# Tuning a minibinder against a universal stress protein

The starting design is an 80-residue minibinder that sits along a strand of its target, a nucleotide-binding universal stress protein of the UspA family from Nocardioides. All structures and binding outcomes here are computed, not measured.

Target sequence: MSVIVVGVDGSETAAQAASTAAGLASALGTSLHVVSAFPTGTPGPTDATGPTSRDTAEELALTTAGALRSAYPDLTVNSDAEPGKPAEALVNAAETAGATLIVIGNKRVQGVSRILGSVAVDVVRKAPCDVYIAHTTG

Starting design: ELSAEEAARRIVAYLPEGGELVFRVFLDPEVQPSPLGLRFRVSPEEAPRLFEERGVRILSREKREGRPPYRDFLAVVIER

Modelled complex:
Amino acid sequence: MSVIVVGVDGSETAAQAASTAAGLASALGTSLHVVSAFPTGTPGPTDATGPTSRDTAEELALTTAGALRSAYPDLTVNSDAEPGKPAEALVNAAETAGATLIVIGNKRVQGVSRILGSVAVDVVRKAPCDVYIAHTTG
Amino acid sequence: ELSAEEAARRIVAYLPEGGELVFRVFLDPEVQPSPLGLRFRVSPEEAPRLFEERGVRILSREKREGRPPYRDFLAVVIER
């Protein structure tokens, strides 16, 4: 069974991406793996919106997966917390799972529909598979 | 296992308006994964056409250099 990986960080953008990923997984007959990144050792930008510990990352991924299972009862949804920066965590999870698609959210910049944030750029460059980018306004 | 045509049909039906799919088509013909990362195979020329036939716009076709150990690929961006 093929696997789709989606990253979540508690933002509305990521929640919309997760919902899209579940719809795609259901339509394509794949399973879905929900991943939440948490930082390790190295200080990062303080403007990050994601979880700050393994426990909060696990809780976010588990809660997200539960909601998606309720919305898609026949969908196999797994969840995990992955150490590292968001792009590294997603790429590592995709490699481990043998994923065929990574889904990420990207907030649109006013007036320009195609500007990718740093996470999206890094994922596209490093991913072992195709990448769907859900451009959002939230 | 889905055919390339059926996979494209399902993806178009489920993509929200304004969503973008970036798929990678490796330039080495022996290492051509499905443009959707699924278990079907299409050529770099065929993959964009499958979406165009279903009313999806192709926003760009851009050759991108892979960073080692990744190979060079054609990044194809589509929008519903």

The binder's first strand pairs with the target, with backbone hydrogen bonds from E20, V22 and R24 to target I133, V131 and D130. Binder L15 and L21 rest against target Y132, while the binder's first helix leans on the target helix bearing A27 and L28.

Each mutant is built on, and compared with, the best design so far, called the working design. Residues belong to the binder unless marked as the target's.

## R67Q

Problem: What is the predicted verdict on R67Q?

Solution: Neutral, so it is not kept. Loop residue R67 has no steady partner, and glutamine only grazes target R125 and K126. Small packing gains elsewhere, including V22 against target V124, bring no clear advantage.

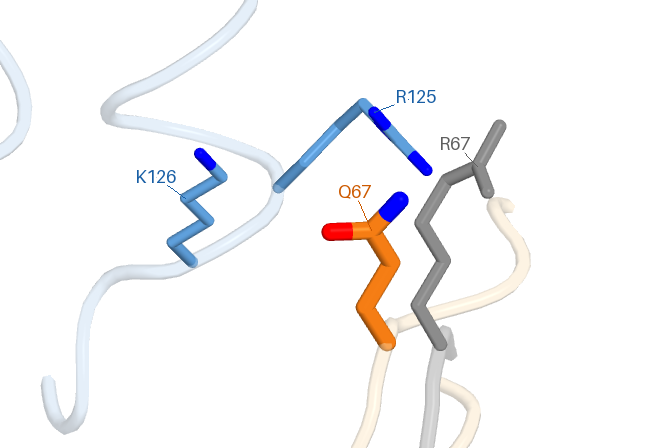
R67Q near target R125 and K126, with the old side chain gray, the new one orange and target residues blue. Each close-up shows one of several predicted models, with close polar atoms joined by dashes; only those that persist from model to model count as bonds in the text.

## L15D/Y70F/V77L

Problem: Would L15D/Y70F/V77L change how tightly the binder holds its target?

Solution: Yes, binding is predicted to weaken. Originally L15 packs against target Y132 and V77 against target R114, while Y70 has no regular contact. The mutant cannot be placed reliably. A charge beside the target's aromatic ring may be costly, but L15D is not tested alone.

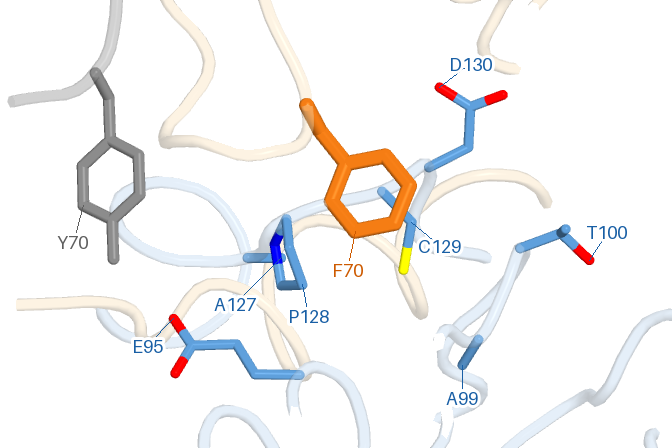
Y70F overlaid on the earlier pose, near target E95, P128 and D130.

## Y14L/L38I/L59I

Problem: Is Y14L/L38I/L59I a stronger or weaker binder than the working design?

Solution: Weaker, by prediction. Helix residue Y14 normally covers target G23 and A27, while strand residues L38 and L59 meet target L28 and R114, respectively. The replacements are all hydrophobic, yet no convincing complex emerges, which suggests that shape matters too.

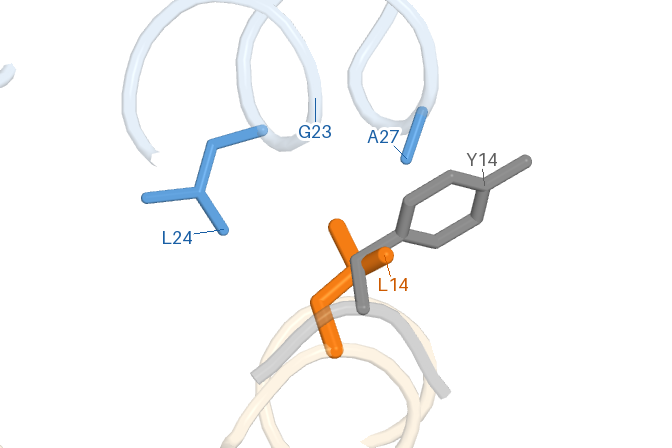
Y14L beside target G23, L24 and A27.

## E20H

Problem: What is the verdict on E20H?

Solution: Neutral in the model, and not adopted. Histidine preserves the hydrogen bonds to target I133 and H135 and adds packing against target R114, though G18 loses its bond to target R108. Intact strand pairing may explain the tolerance.

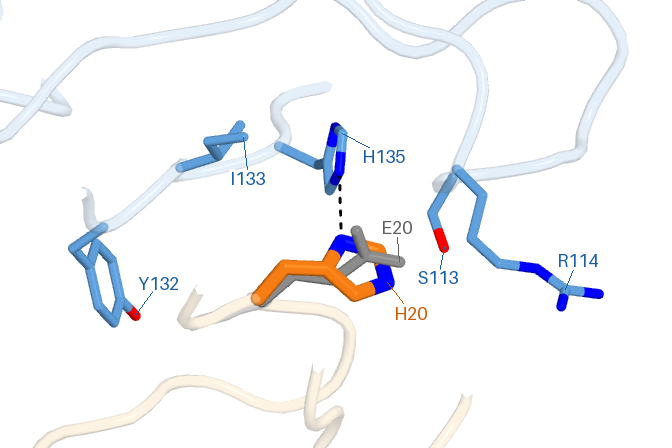
E20H among target R114, I133 and H135.

## Y14F/L21H/L59H

Problem: Would Y14F/L21H/L59H bind any differently from the working design?

Solution: Yes, it is expected to bind more weakly. Y14 loses its hydroxyl, and more polar histidines replace the leucines touching target Y132 and R114. Poorer hydrophobic packing is plausible, but there is no dependable pose to confirm it.

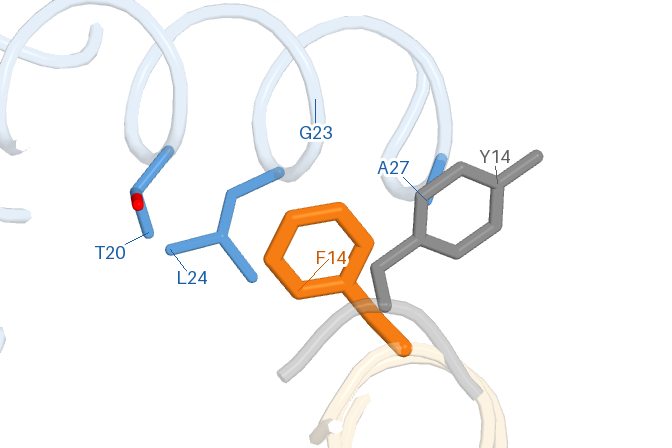
Y14F beside target T20, G23, L24 and A27.

## L38E

Problem: Does L38E make a stronger or weaker binder?

Solution: Neither: predicted binding is about level, so leucine stays. Glutamate gives up the contact with target L28, while Y14 picks up target L24 and P35 picks up target T100. The leucine's contact appears dispensable.

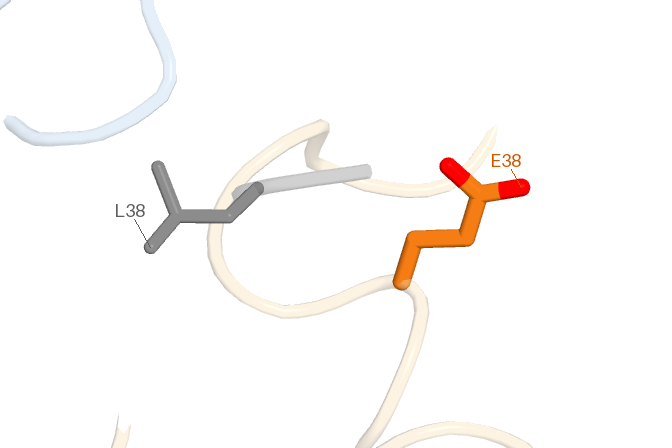
L38E, with the old binder overlaid on the new pose.

## L2F/P16R/R24V

Problem: How does L2F/P16R/R24V fare?

Solution: It is predicted to be detrimental. Beforehand, L2 touches target L28, P16 skims target T20 and Y132, and R24 hydrogen bonds to the backbone of target A127 and C129. Valine's side chain cannot make those bonds, though three substitutions and an uncertain pose leave the cause open.

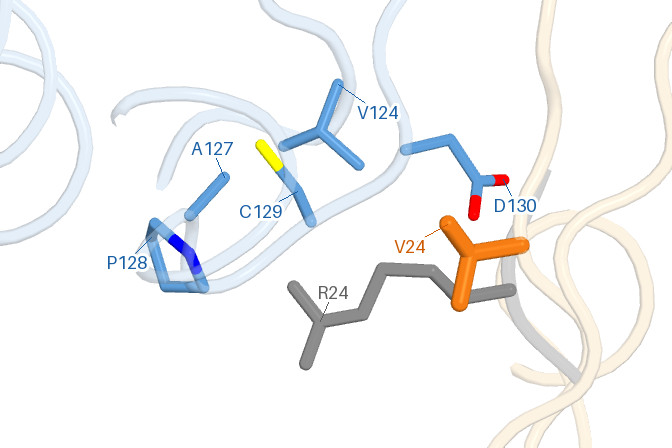
R24V overlaid on the earlier pose, near target A127, C129 and D130.

## R10I

Problem: Would R10I alter binding?

Solution: No, the prediction is essentially unchanged, and arginine stays. This helix position trades its hydrogen bond and packing with target A27 for packing against target L28. Meanwhile I11 loses that same leucine, so the contact seems merely to change hands.

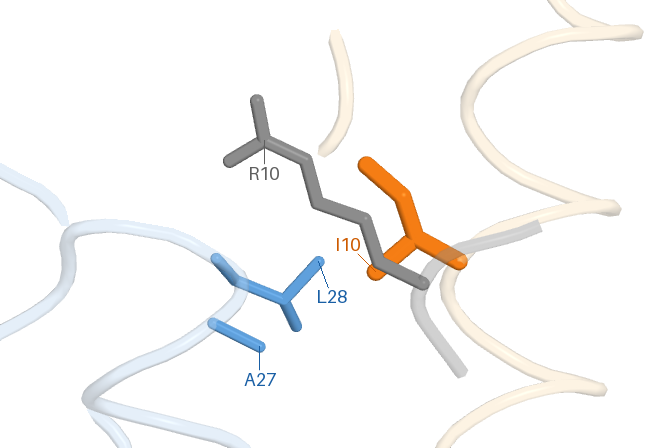
R10I beside target A27 and L28.

## G19L/V22F/P35K

Problem: Is G19L/V22F/P35K stronger or weaker than the working design?

Solution: Weaker, as computed, with no well-defined pose. G19 lies lightly against target Y132 and I133, V22 pairs with target V131, and P35 brushes target D130. Extra bulk may crowd the paired strands, though no substitution is isolated here.

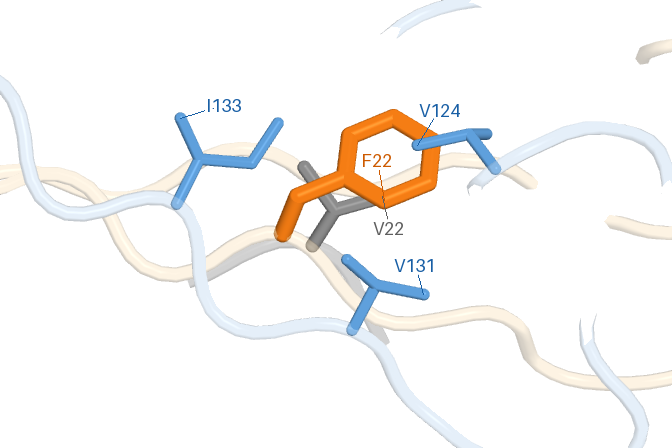
V22F near target V124, V131 and I133.

## F23R/L36R/L38Y

Problem: What is the verdict on F23R/L36R/L38Y?

Solution: Detrimental to predicted binding. In the working design, F23 packs against target D130, the L36 backbone bonds to it, and L38 meets target L28. Arginines might seem suited to a nearby aspartate, but the mutant's placement is too uncertain for contacts to explain the loss.

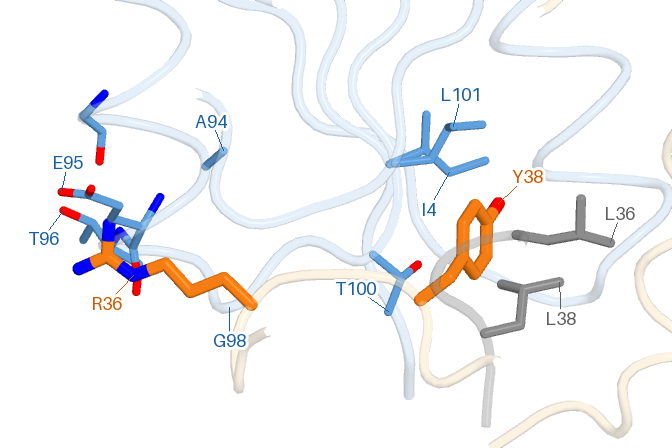
L36R and L38Y overlaid on the earlier pose, near target E95, T100 and L101.

## G19W

Problem: Would G19W make any difference to binding?

Solution: Yes, modelled binding is weaker. Glycine only brushes target Y132 and I133, and with tryptophan no reliable complex forms. This strand position probably needs glycine's small size or backbone freedom.

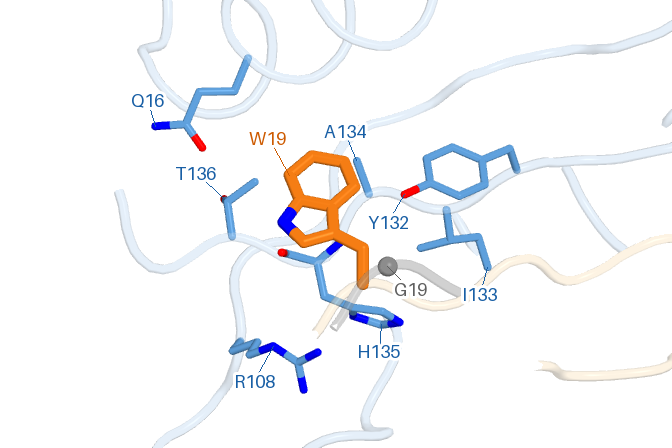
G19W overlaid on the earlier pose, near target Y132, I133 and H135.

## F23K/L36S/Y70R

Problem: Is F23K/L36S/Y70R a stronger or weaker binder?

Solution: Far stronger by prediction, and it becomes the working design. K23 keeps phenylalanine's packing against target D130 and adds a salt bridge. At position 36, the backbone bond moves from target D130 to target S2, and serine touches target L28. Where Y70 had no steady partner, R70 forms a salt bridge with target E95, bonds to the backbone of target K126 and packs against target P128.

The binder also shifts: L2 and R10 release the target helix, while P16 engages target L24 and Y132. Matching the target's acidic residues with positive charges likely helps, but the credit belongs to the trio.

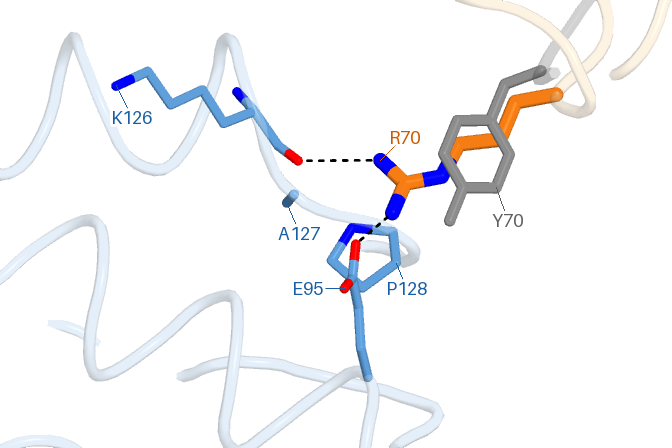
Y70R near target E95, K126 and P128, with the old binder overlaid on the new pose.

## E20Y/R24K/S36P

Problem: How does E20Y/R24K/S36P fare?

Solution: It is predicted to be highly detrimental. Y20 keeps the backbone pairing but loses glutamate's salt bridge to target R114 and its hold on target H135. K24 rearranges arginine's bonds to the target backbone, and P36 touches target S2 without serine's hydrogen bond. The pose shifts, and the lost polar contacts may together explain the drop.

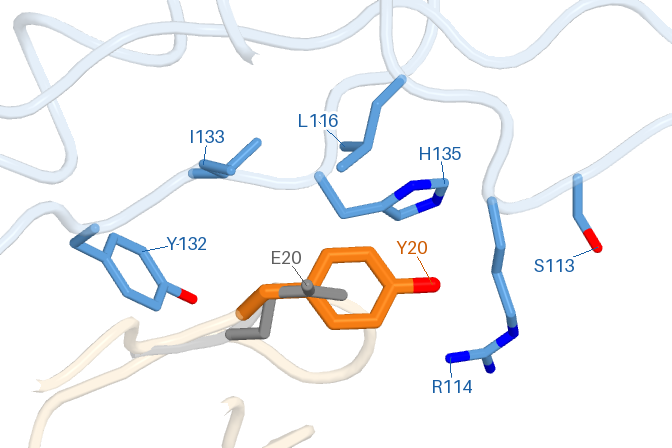
E20Y among target R114, I133 and H135.

## E17P

Problem: Would E17P bind differently from the working design?

Solution: Yes, far more weakly in the model. E17 only grazes target Y132, and proline makes no steady contact. Yet P35 lets go of target T100 and L101, and S36 loses its bond to target S2. Proline may constrain the loop in a way that unsettles distant contacts.

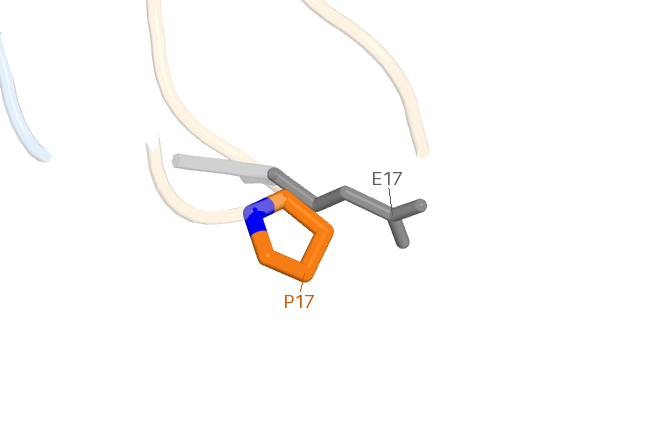
The E17P substitution in close-up.

## P16E

Problem: Does P16E strengthen or weaken binding?

Solution: It greatly weakens predicted binding. P16 nestles against target T20, L24 and Y132, and its backbone bonds to that tyrosine. Glutamate leaves no credible pose, probably because a flexible, charged residue suits this largely nonpolar patch poorly.

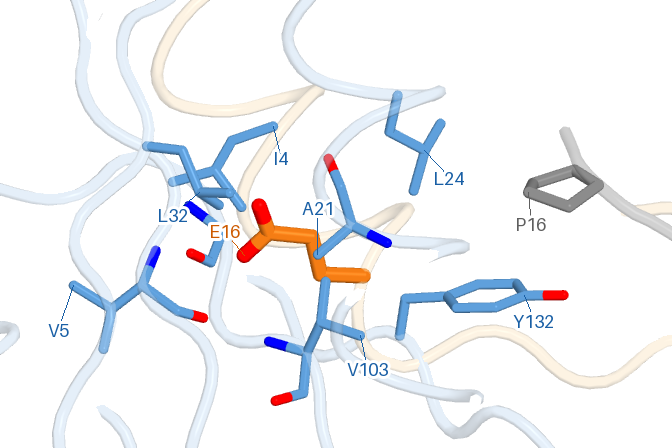
P16E overlaid on the earlier pose, near target A21, L24 and Y132.

## V22L/R24M/R70E

Problem: What is the verdict on V22L/R24M/R70E?

Solution: Highly detrimental, as computed, with the pose unresolved. Leucine enlarges the side chain touching target V124, methionine cannot replace arginine's bonds to the backbone of target A127 and P128, and R70E reverses the charge facing target E95. Any of these could contribute.

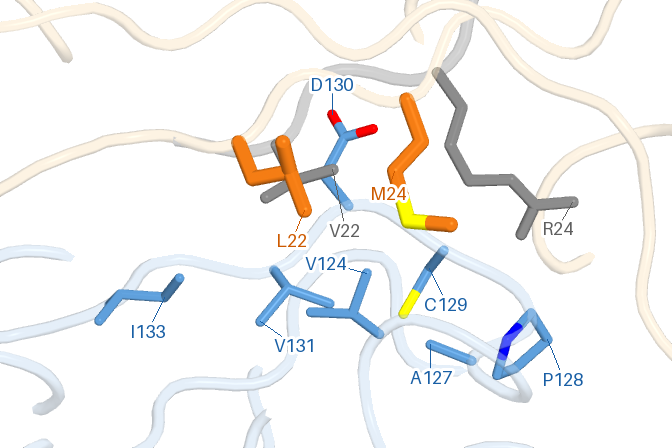
R24M and V22L near target V124, P128 and V131.

## Y14M

Problem: Would Y14M change the binder's grip?

Solution: Yes, binding is predicted to strengthen, and Y14M joins the working design. Tyrosine packs against target A27 and L28, whereas methionine meets target L24 and L28. Its flexible, nonpolar chain may fit these leucines better, even though S36 loses touch with target L28.

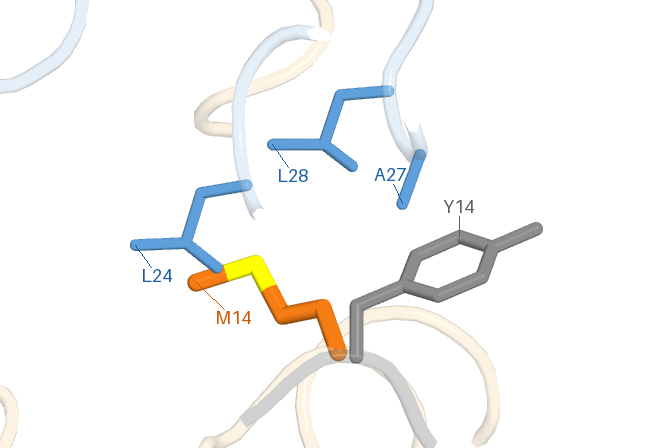
Y14M beside target L24, A27 and L28.

## P16E/G19E/F26Y

Problem: Is P16E/G19E/F26Y stronger or weaker than the working design?

Solution: Far weaker by prediction, with no trustworthy pose. Glutamates replace P16 and G19, whose backbones both bond to target Y132, while F26 has no regular contact. P16E was damaging alone and may suffice to explain the result.

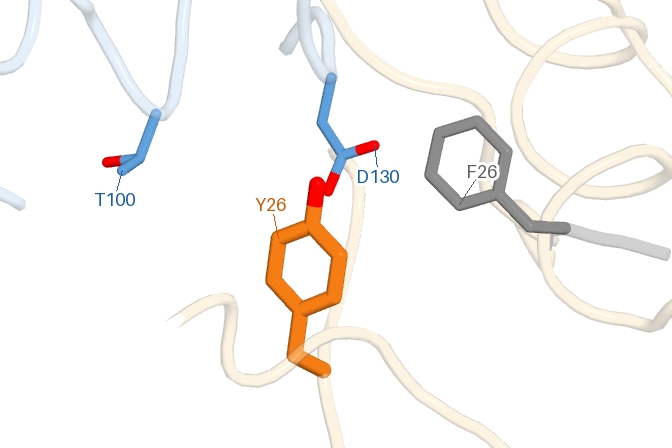
F26Y overlaid on the earlier pose, near target T100 and D130.

## What this target wants

The best design carries Y14M/F23K/L36S/Y70R. It has a confidently modelled interface and is predicted to bind far better than the start.

Final design: ELSAEEAARRIVAMLPEGGELVKRVFLDPEVQPSPSGLRFRVSPEEAPRLFEERGVRILSREKREGRPPRRDFLAVVIER

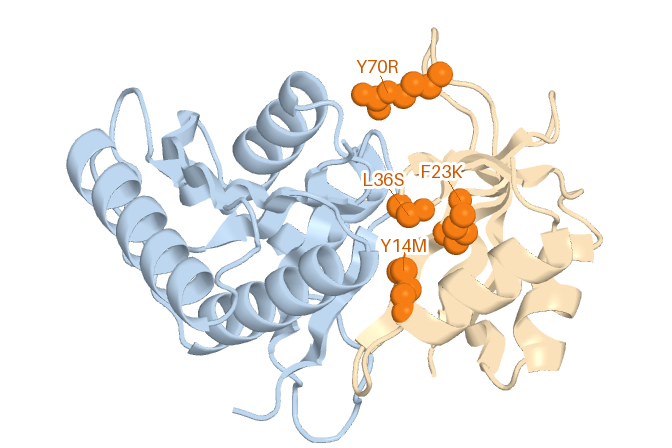
The final complex, with the target pale blue, the binder pale orange and side chains that differ from the start as orange spheres.

The predictions favor a binder strand, G19 through R24, paired along target D130 to H135. Glycine suits position 19, and arginine at 24 reaches the target backbone. Position 20 appears to want a hydrogen-bonding partner for target H135: glutamate or, in the starting design, histidine.

Around that strand, they favor nonpolar packing and complementary charge. M14 and P16 cover the target helix around L24, while L15, P16 and L21 surround target Y132. K23 and R70, introduced together with S36, pair with target D130 and E95, and E79 pairs with target R114.

The predictions argue against glutamate at 16, proline at 17 and bulk at 19. Replacing R24 or making position 70 acidic also looks risky, although that evidence comes only from combined substitutions.